Mutating a minibinder against ribosomal protein bS16

The target is small ribosomal subunit protein bS16, from the Terrabacteria group.

Target sequence: MAVRIRLKRMGAKKRPFYRIVVADSRSPRDGRFIEEIGYYNPLTDPAEIKINEEKALDWMRKGAQPTESVKQLFKTTGLLEKYKSQKTNTGKNS

Starting binder: SPEEEERADELMELRVLTAMLVREMRRAGMTPAEMVAKVRGMRGQAESERKFQIVVRLMKEAVQ

Here is the predicted structure of the unmutated complex.
């Protein structure tokens, strides 16, 4: 069963705030999640993006699939590039 | 229903992605008209016409 990294919407109707969560792909969007690894606050300028990079990388190495929105957050923060670099360097880092 | 849940997930994804795009374009100094025109020019890159029309609508809503 695949695990996903997805956004969970919080906050009021015109005040969006998102938690970045790891959840079983079969879990409903509003259902329980396995772990929270960060958040995205689009209301600030610049937007506030907080990601536990160690957990995010570990989950992706275990096969977790970020949704497109999460992938963009990972790209913006440089985490996606870090993941790609580490994946191609398997066996090089000691 | 599963279909309604999948559609809601898709809309939330598109809404977030569109808002991210608008933020980047505003920081680059684009006017709302330029932003909408740029998104319309991306039609050839869209996976489906339905998704493209949703993104255009969301873009217009986001730029007011």
């Amino acid at each position: 069963m695949a695990v996903r990294i997805r956004l969970k919407r919080m906050g009021a109707k015109k005040r969006p705030f998102y938690r970045i969560v790891v959840a079983d792909s079969r879990s409903p969007r509003d259902g329980r999640f396995i772990e929270e690894i960060g958040y995205y606050n689009p209301l600030t300028d610049p937007a506030e993006i907080k990601i536990n990079e160690e957990k995010a990388l570990d989950w992706m190495r275990k096969g977790a699939q970020p949704t497109e929105s999460v992938k963009q957050l990972f790209k913006t923060t440089g985490l996606l590039e870090k993941y790609k670099s580490q994946k191609t360097n398997t066996g090089k880092n000691s | 229903s599963p279909e309604e849940e999948e559609r809601a997930d898709e809309l939330m994804e598109l809404r977030v992605l569109t808002a991210m795009l608008v933020r980047e374009m505003r920081r680059a100094g684009m006017t709302p008209a330029e932003m909408v025109a740029k998104v319309r020019g991306m039609r050839g890159q869209a996976e489906s016409e339905r998704k493209f029309q949703i993104v255009v609508r969301l873009m217009k809503e986001a730029v007011q």

All structures and mutation effects described here are computed predictions, not measurements.

The first step is L17→S, in the binder's first helix. With this mutation, the model expects the starting design to remain the better binder. L17 lies against the target's E68, S69 and Q72, and with serine there the binder can no longer be placed with confidence. Serine is probably too small and polar to cover that stretch of target helix, and the leucine stays.

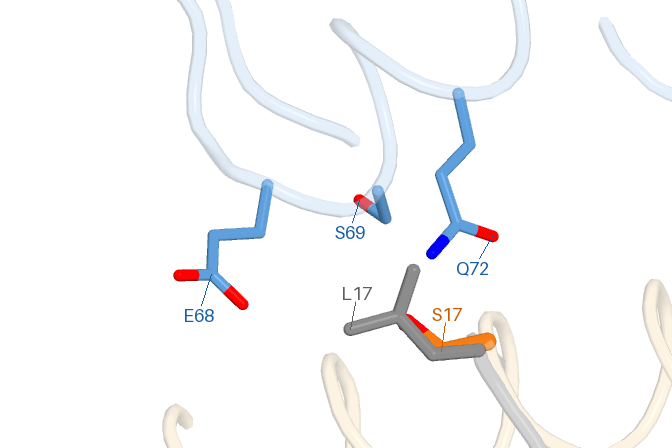
L17→S beside target E68, S69 and Q72, with the old side chain in gray, the new one in orange and target residues in blue. Each close-up shows one of several predicted models, with close polar atoms joined by dashes; only those that persist from model to model count as bonds in the text.

Next comes M12→E, in the same helix. In this model, it appears to leave the design about as good at binding as before. Methionine rests on the target's L7 and R9, whereas glutamate leans toward target R29. A negative charge near that arginine may make up for the lost nonpolar contact. The mutation is not kept.

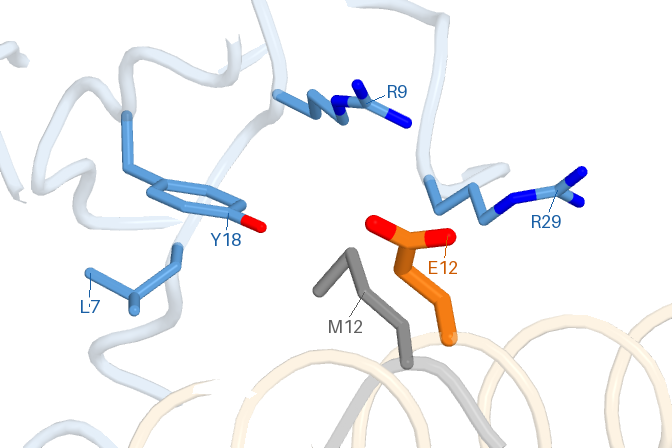
M12→E, with target L7, R9, Y18 and R29.

A8→E in the first helix is then paired with A46→F in a loop. This variant is predicted to enhance affinity greatly, and it becomes the running best. The direct contacts hardly explain it: position 8 gives up a glancing touch on target R29, and F46 only grazes target E68. Elsewhere, the binder's E13 trades a hydrogen bond to the backbone of target S69 for one to the backbone of target L7, and settles against that leucine. Binder V16 shifts from target S69 to Y40, and binder R27 loses its salt bridge to target D45. The helix seems to seat itself differently, but neither mutation can be credited alone.

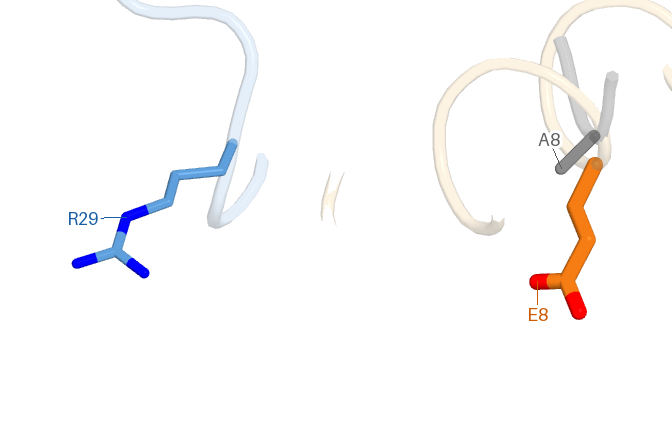
A8→E, with target R29.

On that background, the next step is M12→F. The variant's predicted grip on the target is looser than before, so methionine stays. M12 now sits on target L7 and Y18. Phenylalanine keeps both and adds target R9 and R29, and the bridge from binder R27 to target D45 returns. Touching more of the target does not help here, perhaps because a rigid ring fits less comfortably than a flexible chain such as methionine or glutamate.

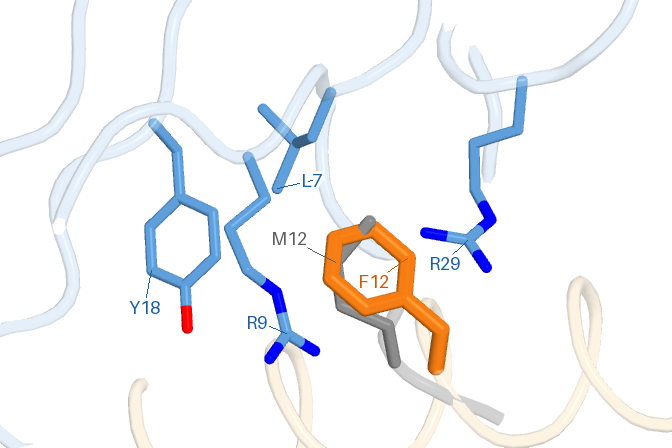
M12→F, with target L7, R9, Y18 and R29.

E61→R reverses a charge in the binder's third helix. With it applied, binding is expected to go up, and it joins the running best. Neither residue makes a lasting contact with the target, although binder R27 regains target D45 and binder Q45 picks up a hydrogen bond to target K75. The benefit is presumably indirect, through the binder's own fold or its charge distribution.

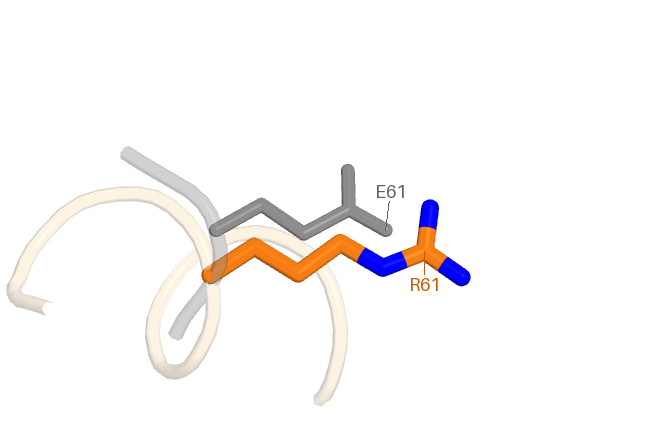
E61→R, with no target residue near enough to draw.

The following step combines M12→V and F46→E. If these go ahead, the running best is predicted to be by far the better binder, so both are dropped. Valine holds target Y18 but loses L7, and glutamate gives up the contact F46 now makes with target E68. Binder E13 also slips from target L7 back to the S69 backbone. A short, branched residue in the helix and an acid near target E68 could each do harm, and this pair cannot separate them.

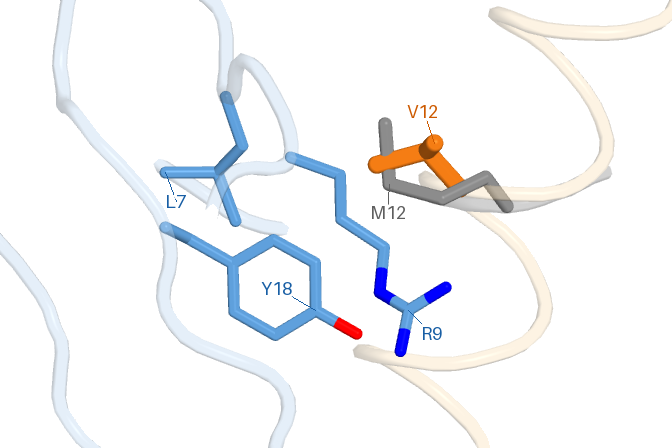
M12→V, with target L7, R9 and Y18.

R27→F sits toward the end of the first helix. In the model, it leaves binding little changed, and it is not adopted. The salt bridge to target D45 disappears, phenylalanine finds no stable partner, and binder Q45 lets go of target K75. Both polar links therefore seem to contribute little, as is common where water competes for them.

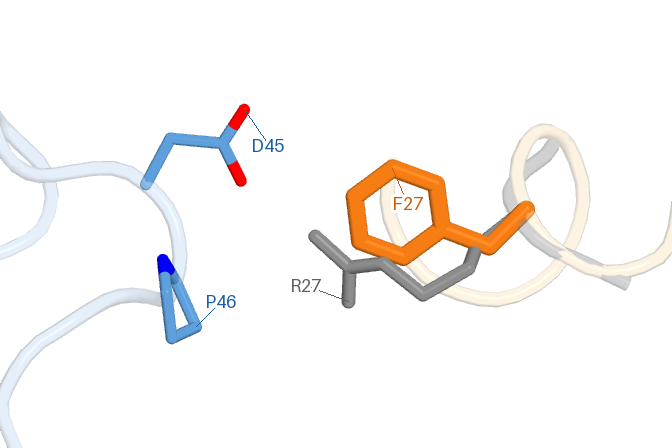
R27→F, with target D45 and P46.

E5→D and E24→W come together next, both in the first helix. The pair is predicted to lower affinity and is set aside. Shortening residue 5 removes its contact with target R29. E24 hydrogen-bonds to target Q72 and T76, and tryptophan lies against the same residues without those bonds. Covering polar groups without satisfying them is a plausible cost, though this step alone cannot assign the blame.

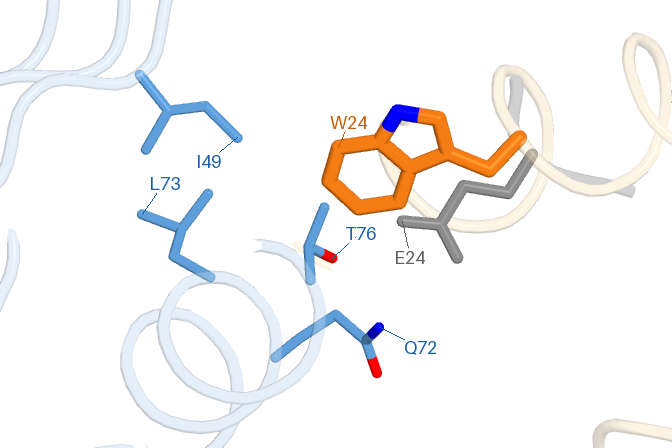
E24→W, with target I49, Q72, L73 and T76.

L21→R puts a charge one turn along from the binder's L17. The modelled grip is far looser than before, and leucine is retained. L21 rests against target Q72, while arginine makes no consistent contact. Binder E13 and V16 also fall back from target L7 and Y40 toward S69, and binder L17 picks up target E68, much as in the starting design. The leucine may help hold the helix in its newer seating.

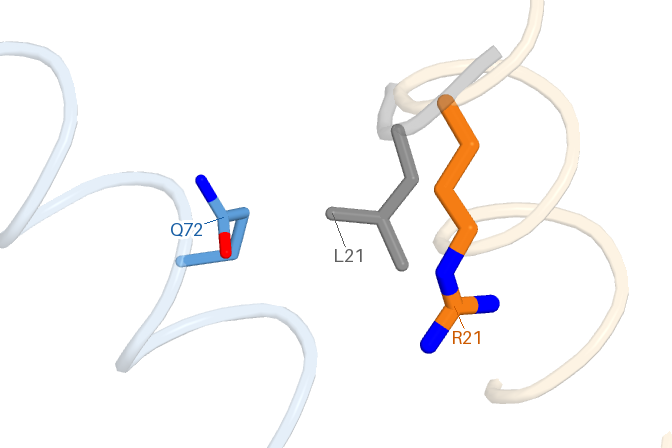
L21→R, with target Q72.

The next step joins E13→M with F46→W. If both are applied, computed binding falls sharply, and neither is carried forward. E13 hydrogen-bonds to the target's L7 backbone and to its T67 and S69, while F46 lies on target E68. The variant has no reliable docked position, so its contacts cannot be read. Methionine cannot reproduce the carboxylate's hydrogen bonds, which makes it a natural suspect, but the larger ring at 46 may contribute.

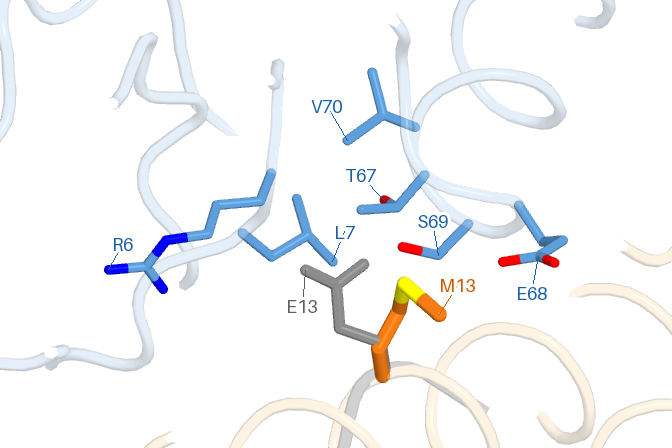
E13→M laid onto the earlier design's pose, with target R6, L7, T67, E68, S69 and V70.

M20→F changes a nonpolar residue of the first helix. The variant is expected roughly to match the running best, which keeps its methionine. M20 nestles among target Y40, S69, Q72 and L73, and the ring leaves S69 while adding I49 and T76. Binder E8 gains contact with target R29, but the hydrogen bonds from binder E24 to target Q72 and binder Q45 to target K75 go. The patch seems to accept either hydrophobic side chain, with gains and losses cancelling.

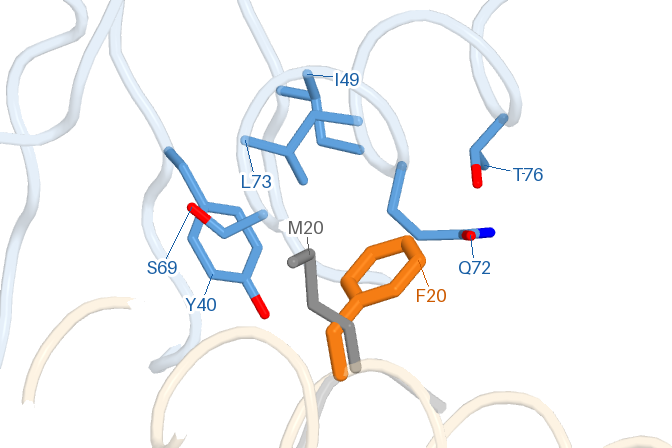
M20→F, with target Y40, I49, S69, Q72, L73 and T76.

Q45→Y is in the binder's second helix. In this model, it appears to make binding neither better nor worse, so it is not kept. Glutamine's hydrogen bond to target K75 gives way to bonds with the backbone of target E68 and with both backbone and side chain of Q72. Tyrosine also lies against target E68 and K71, and its own backbone bonds to K71. These new bonds may do little more than repay the cost of removing water from the polar groups.

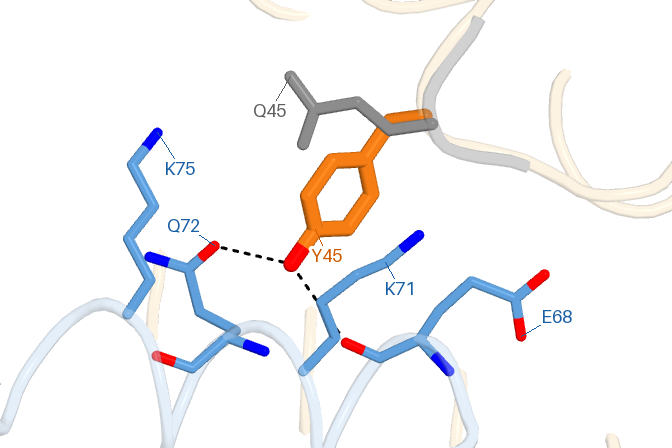
Q45→Y, with target E68, K71, Q72 and K75.

E5→D is now tried alone. It is predicted to preserve affinity, and the running best is unchanged. Here aspartate forms a salt bridge with target R29, which glutamate simply rests against, and binder Q45 loses target K75. Since this mutation is tolerated on the same background, the earlier loss with E5→D and E24→W most likely comes from the tryptophan.

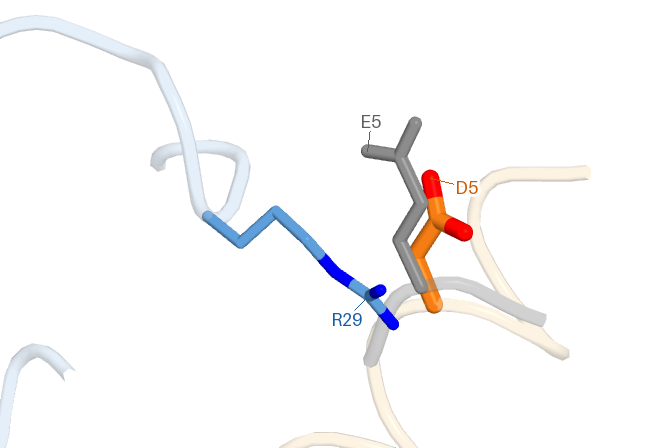
E5→D, with target R29.

E47→K reverses a charge in the loop after the second helix. This variant's computed grip is looser, and glutamate stays. E47 sits close to the like charge of target E68, but it also packs against that residue, hydrogen-bonds to it through the binder backbone, and forms a salt bridge with target R4. Lysine loses all this and merely brushes target Q65, and the link from binder Q45 to target K75 goes too. The acid's favorable contacts apparently outweigh the nearby repulsion.

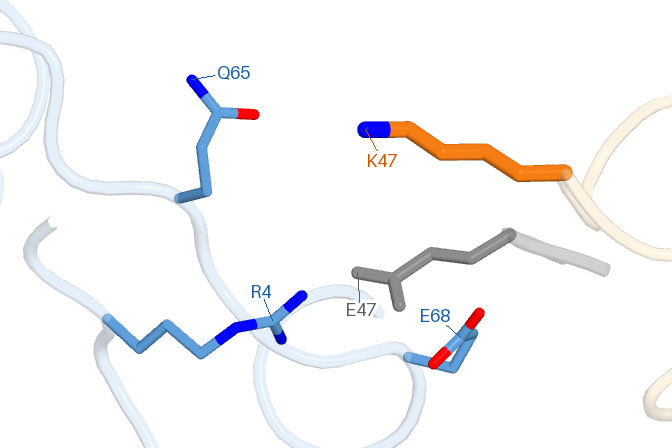
E47→K, with target R4, Q65 and E68.

Q45→W returns to the second helix. With this mutation, binding is predicted to rise, and the variant becomes the running best. Tryptophan gives up the hydrogen bond to target K75 and, like tyrosine, bonds to the backbone of target E68 and through its own backbone to target K71. It also spreads across target E68, K71, Q72, K75 and L80, while binder L17 regains contact with E68. Its advantage over tyrosine probably lies in the broader ring, which covers the aliphatic stems of those polar residues and reaches the leucine.

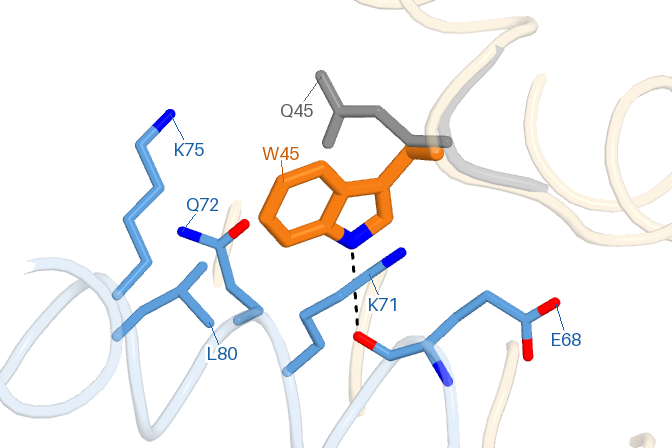
Q45→W, with target E68, K71, Q72, K75 and L80.

E13→I is then combined with R23→D. If the two go ahead, the running best is expected to remain much the better binder, so neither is taken. Isoleucine cannot make E13's hydrogen bonds to target L7, T67 and S69. Aspartate cannot donate those that R23 makes to the backbone of target P42 and T44, and may be too short to reach target A47. The model finds no convincing placement for the variant, and either loss could be responsible.

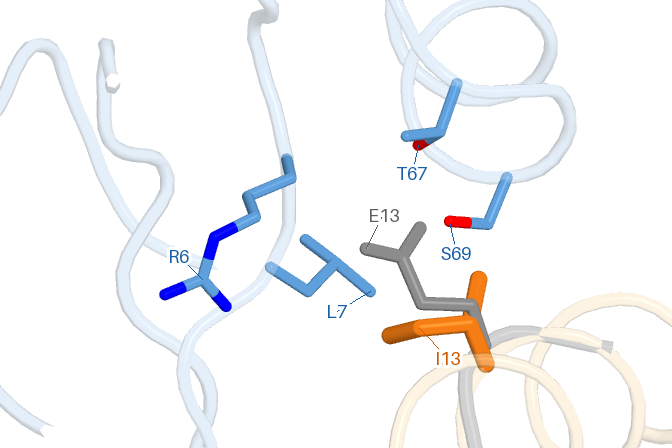
E13→I laid onto the earlier design's pose, with target R6, L7, T67 and S69.

The best design overall carries A8→E, Q45→W, A46→F and E61→R. It is predicted to bind far better than the start, with a confidently modelled interface.

Final binder: SPEEEEREDELMELRVLTAMLVREMRRAGMTPAEMVAKVRGMRGWFESERKFQIVVRLMKRAVQ

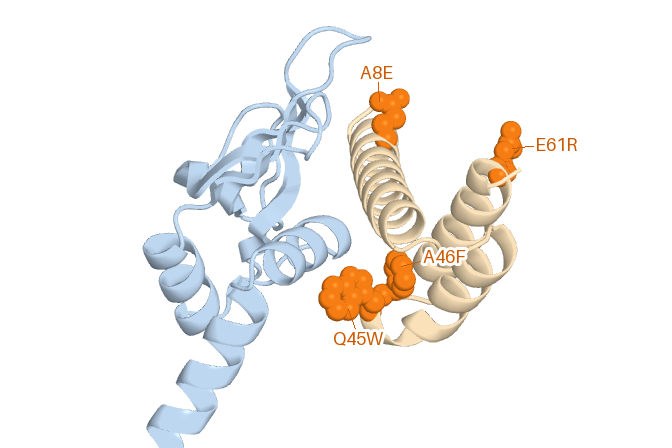
The final complex, with the target in pale blue, the binder in pale orange and side chains that differ from the start as orange spheres.

Against this target, the predictions favor a helix with a nonpolar face, here M12, V16, L17, M20 and L21, laid across the target's L7, Y18 and Y40 and its helix from E68 to L73. Leucine is preferred to the polar replacements tried at binder positions 17 and 21, while 20 takes methionine or phenylalanine and 12 seems to suit a flexible chain. Around that face, they favor matched polar groups: glutamate at 13 for target L7, T67 and S69, arginine at 23 for the backbone of target P42 and T44, and glutamate at 24 for target Q72 and T76, although the evidence for these comes from paired mutations.

Beyond that helix, the predictions favor tryptophan at binder position 45 and an acid at 47 facing target R4. Binder E8 and F46 help as a pair, R61 helps without a steady contact, and the salt bridge from R27 appears dispensable. The changes to avoid are serine at 17, arginine at 21, lysine at 47, bulky rings at 12 and probably 24, and combinations that strip the hydrogen bonds from 13 or put valine at 12 with an acid at 46.